The starting design is a 112-residue nanobody (VHH) that lies across helices and loops of its target, an LprI family lysozyme inhibitor from Enterobacteriaceae, using all three CDRs and part of its framework. All structures and effects on binding described here are computed predictions, not laboratory measurements.

Target sequence: MRVMMMLLMLFSDLSYATDLECNKVQSSDQVYLCSKQSLEASDKKLNQEYRELLKSVSVQYSSHERLKDEFIKKIKISQRSWIDFRDKNCEVLSYQIDVGTHAYETSINLCKDKMTQERSKELGLILN

Starting design: EVQLVESGGGLVQAGGSLRLSCVASGITLENRWMAWYRQPPGNERDWVATIVLDRTFYADSVKGRFTVSRDNAKNTLYLQMNSLEPEDTATYYCWDESKNIWGQGTLVTVSS

In silico complex, binder last:
């Protein structure tokens, strides 16, 4: 039973990935689905960059515990504030689009995707 | 009242270029999901291109040949069509997805 559940989950994930080739968009409906996939990928990348940043601070400040803890605290607060700004900013940029439409959701996803990709670059520069 | 009015269609030889315009009134096009569709003679409407925010998407059959853009100051959507082929012959429509509003269309005929 446990193996069959894992196989079903894998087949579902593979099927969705195979059906949505976002380099080869075939219909208007796929624009919406690809916007969602793009945001999911950039969110994953951001979370990876954020975790790597916290790890790098811990390593580089290992002999300076107080400075390490304060730097990590500032990074965490900055990231929470940035997430809130991103979400609200994308609502502003999408304000003139009717809520409850694929156009609205796509606009939100693409706005967040762009901001999230740029934030990942910013996080990568903090310990240059 | 929201209206979309296409223009710029006509007869062009294969390999030629054409720019379509879609002027909007009653809405501001900036940031909106706008699309071009085309209806070949005797066939259903096919998706051609979409613009949302600063992102563009194209059907595989027109990718690299067509460019969708907008001029916010003129409240106008454009479709630049290059390297036209007889298979591009169709009536071209602009569309606002969220309000589900279509223009009246502009005919493009590509001769061989």
């Amino acid at each position: 039973m446990r193996v069959m559940m894992m196989l079903l989950m894998l087949f579902s994930d593979l099927s969705y990935a195979t059906d949505l080739e976002c380099n080869k968009v075939q219909s208007s409906d796929q624009v919406y689905l690809c916007s969602k996939q793009s945001l999911e990928a950039s969110d994953k990348k951001l979370n990876q960059e954020y975790r790597e940043l916290l790890k790098s601070v811990s390593v580089q400040y290992s002999s300076h515990e107080r400075l390490k803890d304060e730097f990590i605290k500032k990074i965490k607060i900055s990231q929470r504030s940035w997430i809130d700004f991103r979400d609200k900013n994308c609502e502003v940029l999408s304000y003139q689009i009717d809520v409850g439409t694929h156009a609205y959701e796509t606009s939100i996803n693409l706005c967040k995707d762009k901001m999230t990709q740029e934030r990942s670059k910013e996080l990568g520069l903090i310990l240059n | 009242e929201v209206q979309l009015v296409e223009s710029g269609g006509g007869l062009v030889q294969a390999g030629g270029s054409l720019r379509l315009s879609c002027v909007a009134s009653g809405i501001t096009l900036e940031n909106r999901w706008m699309a071009w569709y085309r209806q070949p003679p005797g066939n259903e409407r096919d998706w051609v291109a979409t613009i949302v925010l600063d992102r563009t998407f194209y059907a595989d059959s027109v990718k690299g040949r067509f460019t969708v853009s907008r001029d916010n100051a003129k409240n106008t959507l454009y479709l630049q069509m290059n390297s036209l082929e007889p298979e591009d012959t169709a009536t071209y429509y602009c569309w606002d997805e969220s309000k589900n509003i279509w223009g009246q269309g502009t005919l493009v005929t590509v001769s061989s």

Numbering is sequential along each chain, with no antibody scheme, and residues are the binder's unless assigned to the target. Trp33, Trp47 and Phe57 gather around target Val31, while Val52 and Leu53 rest on the helix carrying target Ser107 and Leu110. Asp54, Arg55 and Lys99 form salt bridges with target Lys114, Asp113 and Asp98, respectively. Each variant is made from, and compared with, the best design so far, called the template.

The first variant has asparagine in place of Thr50, a CDR2 residue resting against target Val31. This is expected to hurt binding badly. No reliable pose emerges, perhaps because a polar amide is a poor neighbour for valine.

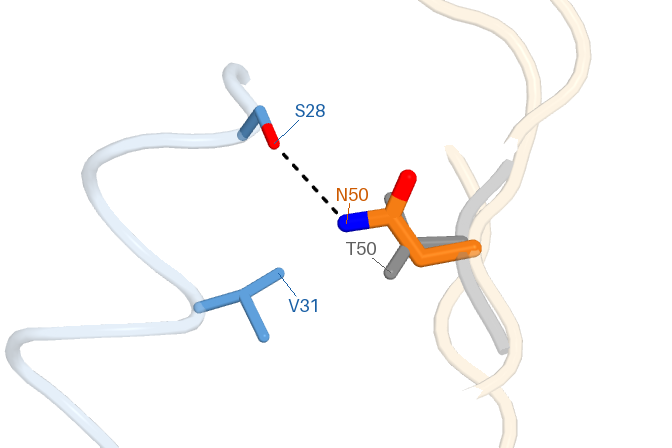
Asparagine in place of Thr50 near target Ser28 and Val31, with the old side chain gray, the new one orange and target residues blue. The close-ups each come from a single predicted structure, whose polar contacts are dashed; the description keeps to bonds found in a majority of the models.

Glutamine in place of Asn31 comes together with asparagine in place of Tyr58. Asn31, in CDR1, hydrogen-bonds to the backbone of target Leu93, and Tyr58, in CDR2, grazes target Val25. The pair is expected to hurt. The binder's placement becomes uncertain, and neither substitution can be singled out.

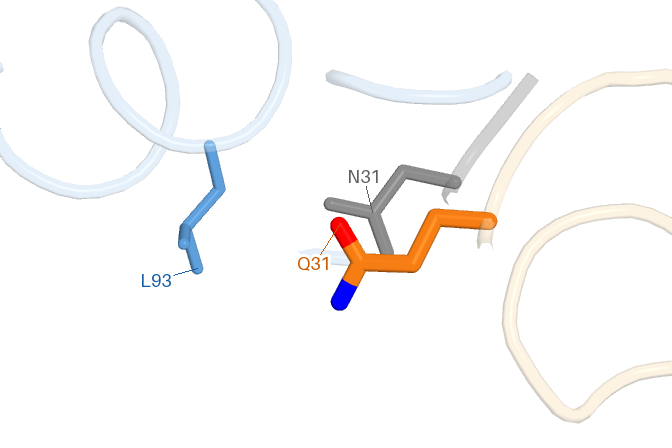
Glutamine in place of Asn31, beside target Leu93.

In CDR2, valine in place of Leu53 accompanies arginine in place of Phe57. The leucine touches target Ser107, Leu110 and Cys111, and the ring spans target Val31 and Leu110. Together they are expected to hurt severely, and no dependable complex is predicted. Pushing a charge onto hydrophobic side chains is a plausible cause, though the shorter valine may contribute.

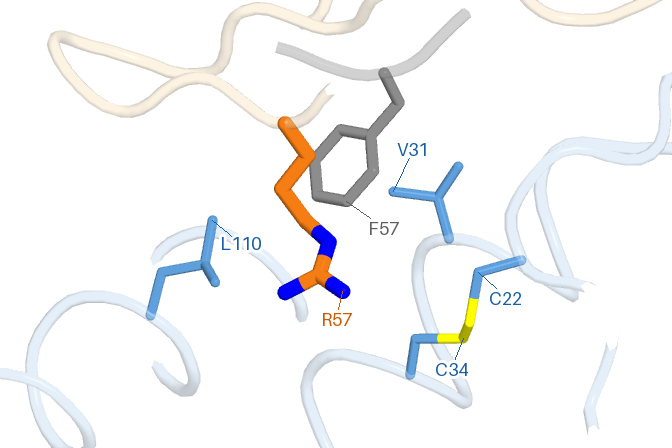
Arginine in place of Phe57, among target Cys22, Val31, Cys34 and Leu110.

Tyrosine in place of Arg32 replaces a CDR1 residue that hydrogen-bonds to the backbone of target Gln96. It is expected to hurt. The new contacts are unresolved, but a rigid ring may not reach that backbone as flexible arginine does.

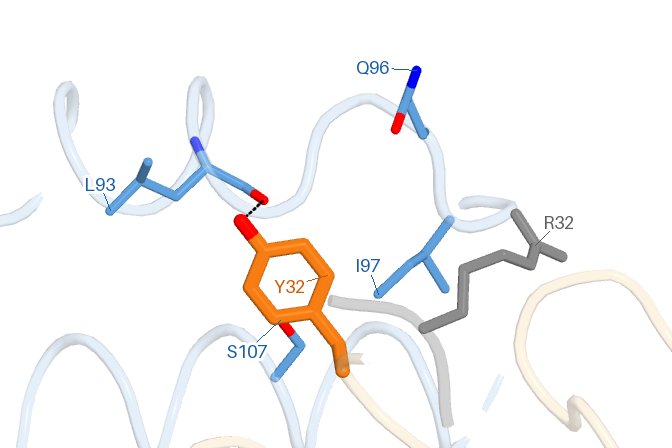
Tyrosine in place of Arg32, with target Leu93, Gln96, Ile97 and Ser107.

The next variant carries proline in place of Val52 and glutamine in place of Glu97. Val52 lies against target Thr106, Ser107 and Leu110, while Glu97, in CDR3, touches target Ala103 and bonds to its backbone. The combination is expected to hurt greatly and yields no trustworthy pose. Proline could distort CDR2, although its effect is not separated from the glutamine's.

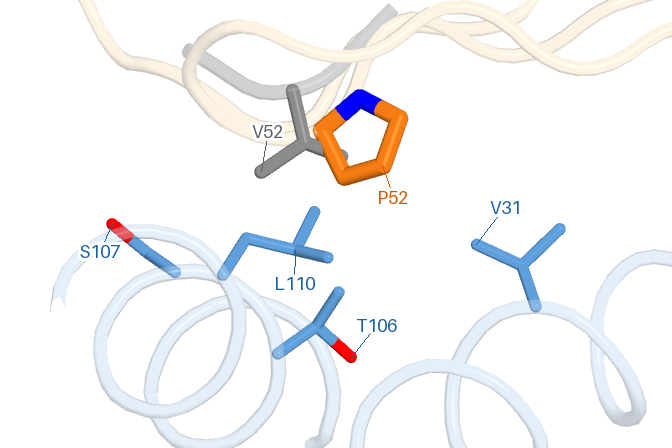
Proline in place of Val52, overlaid on the template's pose, with target Val31, Thr106, Ser107 and Leu110.

Glycine in place of Arg55 alters a CDR2 residue that leans on target Leu110 and pairs with target Asp113. This is expected to hurt. The pose is uncertain, but glycine can supply neither the packing nor the charge, and it may loosen the loop.

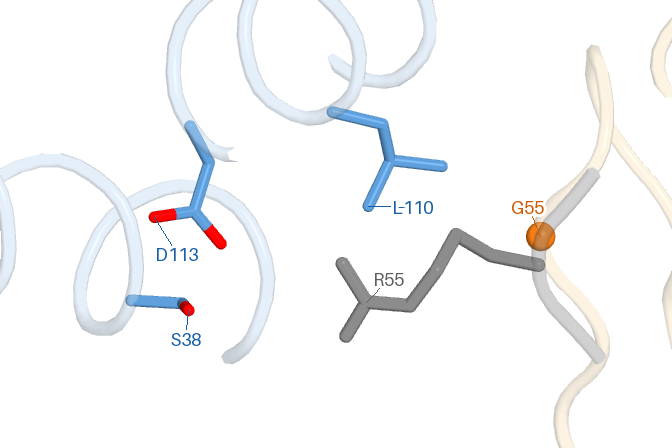
Glycine in place of Arg55, near target Ser38, Leu110 and Asp113.

Tyrosine in place of Trp33 changes the CDR1 ring that touches target Ser28, Val31, Tyr32, His102, Ala103 and Thr106. The substitution is expected to help, and this variant becomes the template. Tyr33 keeps the packing against target Val31, Ala103 and Thr106 and adds a hydrogen bond to the backbone of target Ser28, while Val52 leaves target Thr106. A smaller, hydroxyl-bearing ring may fit this partly polar site more comfortably.

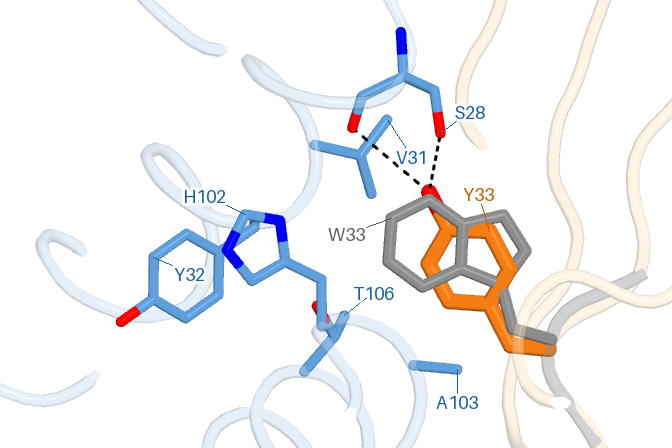
Tyrosine in place of Trp33, among target Ser28, Val31, Tyr32, His102, Ala103 and Thr106.

Isoleucine in place of Tyr33 then exchanges that ring, with its packing and backbone bond, for a branched aliphatic chain. It is expected to hurt, so tyrosine stays. Ile33 reaches target Ala103 and Thr106 but not target Ser28 or Val31, and neighbouring contacts shift, with Glu97 losing its backbone bond. Isoleucine is probably too short to fill the site.

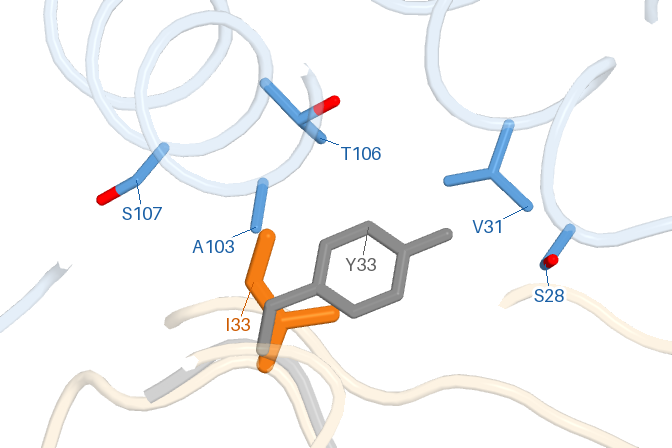
Isoleucine in place of Tyr33, with target Ser28, Val31, Ala103 and Thr106.

Lysine in place of Glu30 is paired with aspartate in place of Ser98. Glu30, in CDR1, has no lasting contact, whereas Ser98, in CDR3, touches target Asp98 and Thr101. The variant is expected to hurt. Lys30 is likewise unengaged. The new aspartate touches target Ile97 and Asp98 and bonds to the latter's backbone, but repulsion between the two carboxylates may outweigh that bond.

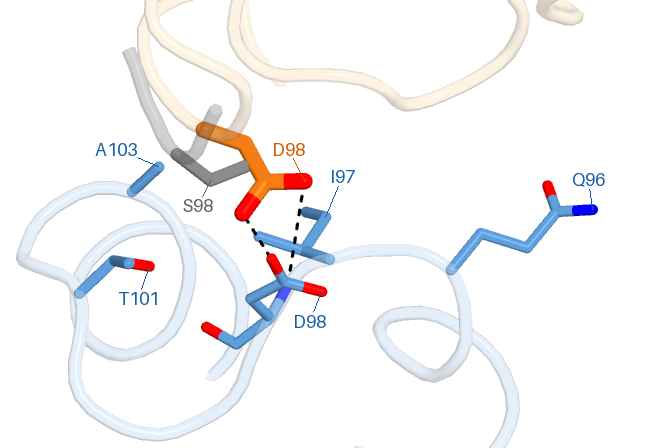
Aspartate in place of Ser98, near target Gln96, Ile97, Asp98 and Thr101.

Methionine in place of Val52 lengthens a side chain that now rests on target Ser107. This is expected to hurt badly, and the binder finds no convincing pose. The space against the helix may admit only a compact residue.

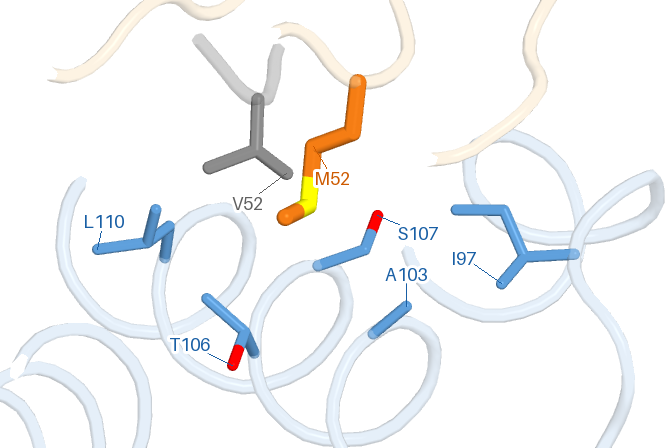
Methionine in place of Val52, with target Ala103, Thr106, Ser107 and Leu110.

Glutamate in place of Tyr58 and asparagine in place of Ala59 change two CDR2 residues that only brush target Val25. They are expected to help, and both enter the template. Glu58 remains marginal, while Asn59 lies against target Gln26 and hydrogen-bonds to its backbone, and Asp60 gains a main-chain bond with target Val25. Elsewhere, Arg32 and Tyr33 lose their hydrogen bonds, Tyr33 leaves target Val31, and Glu97 nears the like-charged target Asp98. A closer hold on the loop around target Gln26 may outweigh those costs, though neither substitution is tested alone.

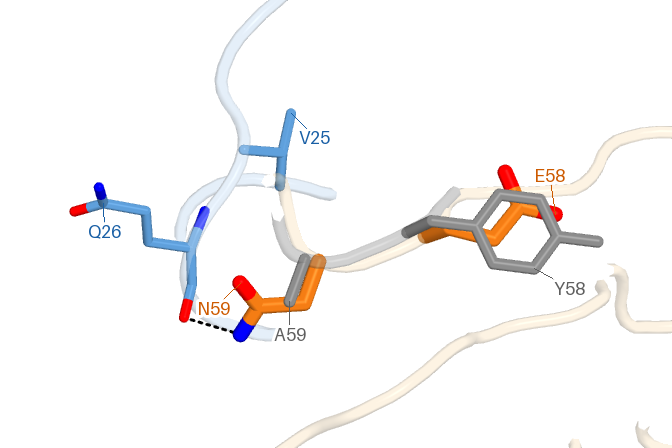
Glutamate in place of Tyr58 and asparagine in place of Ala59, beside target Val25 and Gln26.

Another variant has isoleucine in place of Leu53 and aspartate in place of Ser98. In this template, Leu53 touches target Ser107 and Cys111, and Ser98 bonds to the backbone of target Gln96. The changes are expected to hurt. Ile53 keeps the same partners, and the aspartate again bonds to the backbone of target Asp98, close to its charge. Repulsion may contribute, but the contacts give no clear explanation, since Arg32, Tyr33 and Lys99 regain interactions and Glu97 escapes its own repulsion.

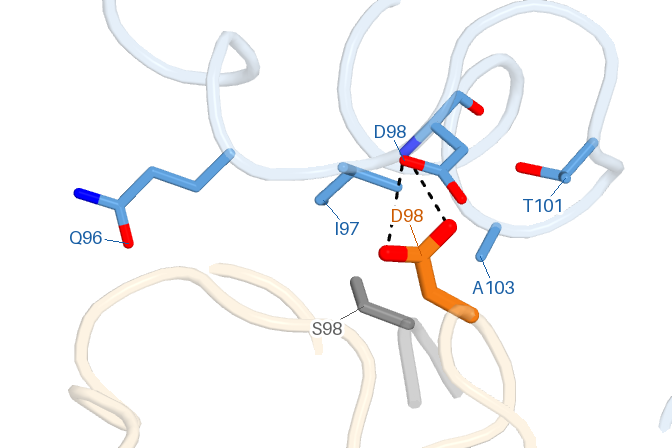
Aspartate in place of Ser98, with target Gln96, Ile97, Asp98 and Ala103.

Leucine in place of Asp54 comes with threonine in place of Ser98. The old residues supply, respectively, a salt bridge to target Lys114 and a bond to the backbone of target Gln96. This pair is expected to hurt severely. Both polar interactions give way to simple packing on the same partners, which may explain the result, though their shares are unknown.

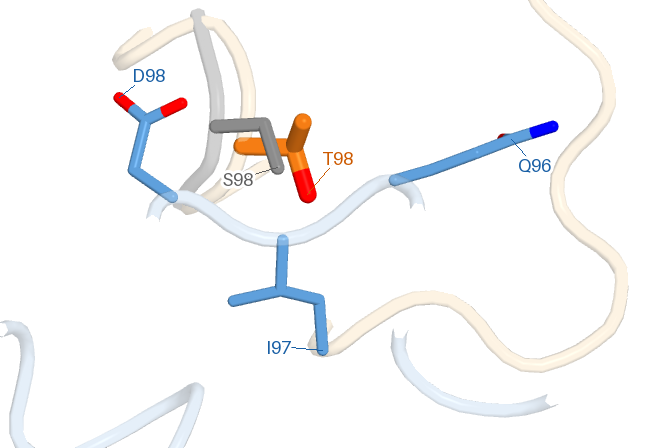
Threonine in place of Ser98, near target Gln96, Ile97 and Asp98.

Leucine in place of Asn31 is combined with glutamine in place of Leu53. Asn31 by now only skims target Leu93, Gln96 and Ile97, while Leu53 sits on target Ser107 and Cys111. The combination is expected to help and becomes the template. Leu31 packs against target Leu93. Gln53 hydrogen-bonds to that residue's backbone and to target Ser107, while lying along target Ser107, Leu110 and Cys111. The hydrophobic pairing, the well-satisfied amide or both may account for the gain, which comes despite the loss of the Asp54 salt bridge.

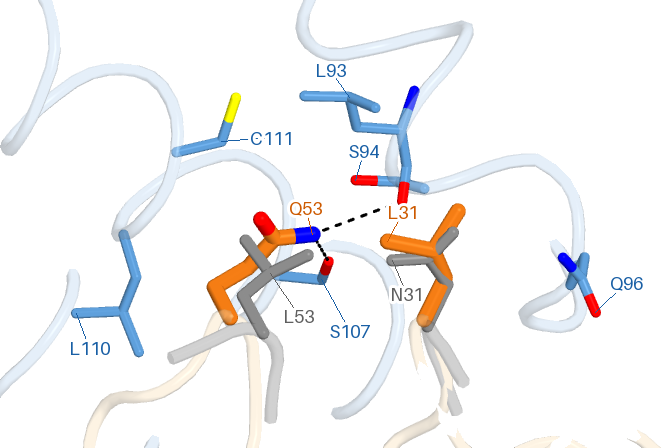
Leucine in place of Asn31 and glutamine in place of Leu53, with target Leu93, Ser107, Leu110 and Cys111.

Histidine in place of Thr50 changes a residue with no persistent target contact in this template. It is expected to hurt greatly. His50 reaches target Ser28 and Val31, while Gln53 comes off target Leu110. Taken with the earlier asparagine, this suggests that the position suits a small, branched side chain, and that the added contacts reflect crowding.

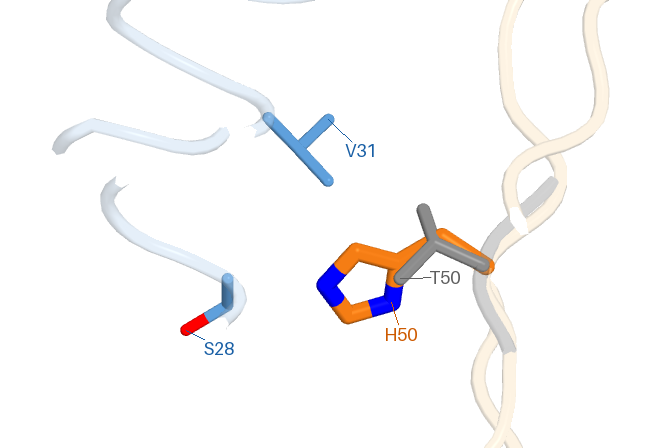
Histidine in place of Thr50, beside target Ser28 and Val31.

In CDR3, aspartate in place of Ser98 is joined by aspartate in place of Asn100. Ser98 now touches target Ile97 and shares a main-chain bond with target Asp98, and Asn100 has no regular partner. The variant is expected to hurt. Asp100 stays unengaged, and the binder's Asp98 once more approaches the charge of target Asp98. Leu31 and Gln53 lose their hold on target Leu93, although Arg32, Thr50 and Asp54 recover contacts. Extra negative charge beside this target loop is a plausible cause.

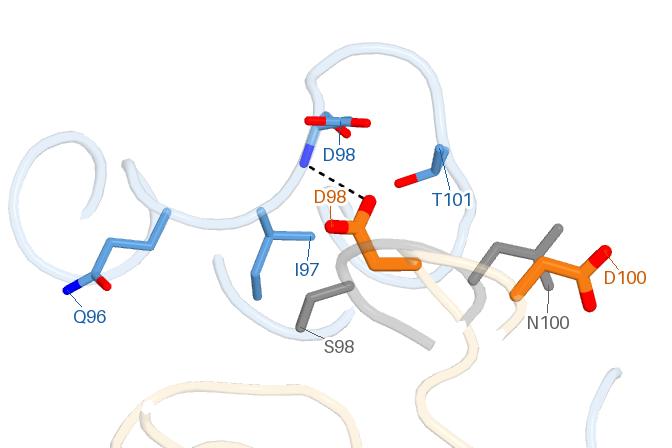
Aspartate in place of both Ser98 and Asn100, near target Gln96, Ile97, Asp98 and Thr101.

The best design overall carries Leu31, Tyr33, Gln53, Glu58 and Asn59. Together these substitutions are expected to help greatly relative to the start, and the interface is predicted with confidence.

Final design: EVQLVESGGGLVQAGGSLRLSCVASGITLELRYMAWYRQPPGNERDWVATIVQDRTFENDSVKGRFTVSRDNAKNTLYLQMNSLEPEDTATYYCWDESKNIWGQGTLVTVSS

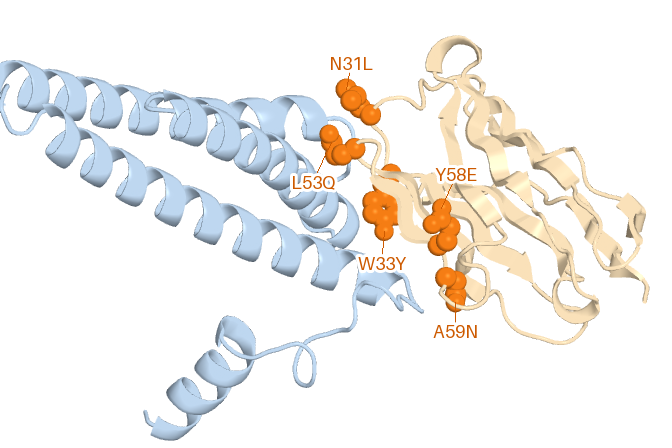
The whole final complex, with the target pale blue, the binder pale orange and side chains that differ from the start as orange spheres.

Against this target, the predictions favor aromatic packing bordered by hydrogen bonds to the target's backbone. Trp47 and Phe57 cover target Val31, and position 33 does better with tyrosine than with tryptophan or isoleucine. Leucine at 31 with glutamine at 53 engages target Leu93 and Ser107, and glutamate at 58 with asparagine at 59 suits the loop at target Gln26, each supported only as a pair. The favored design also keeps compact threonine and valine at 50 and 52, arginine at 55 facing target Asp113, and serine and lysine at 98 and 99 beside target Asp98.

The predictions disfavor larger side chains at 50 and 52, tyrosine at 32 and glycine at 55. With less certainty, because each came with another substitution, they also disfavor proline at 52, leucine at 54, arginine at 57, and threonine or, repeatedly, aspartate at 98.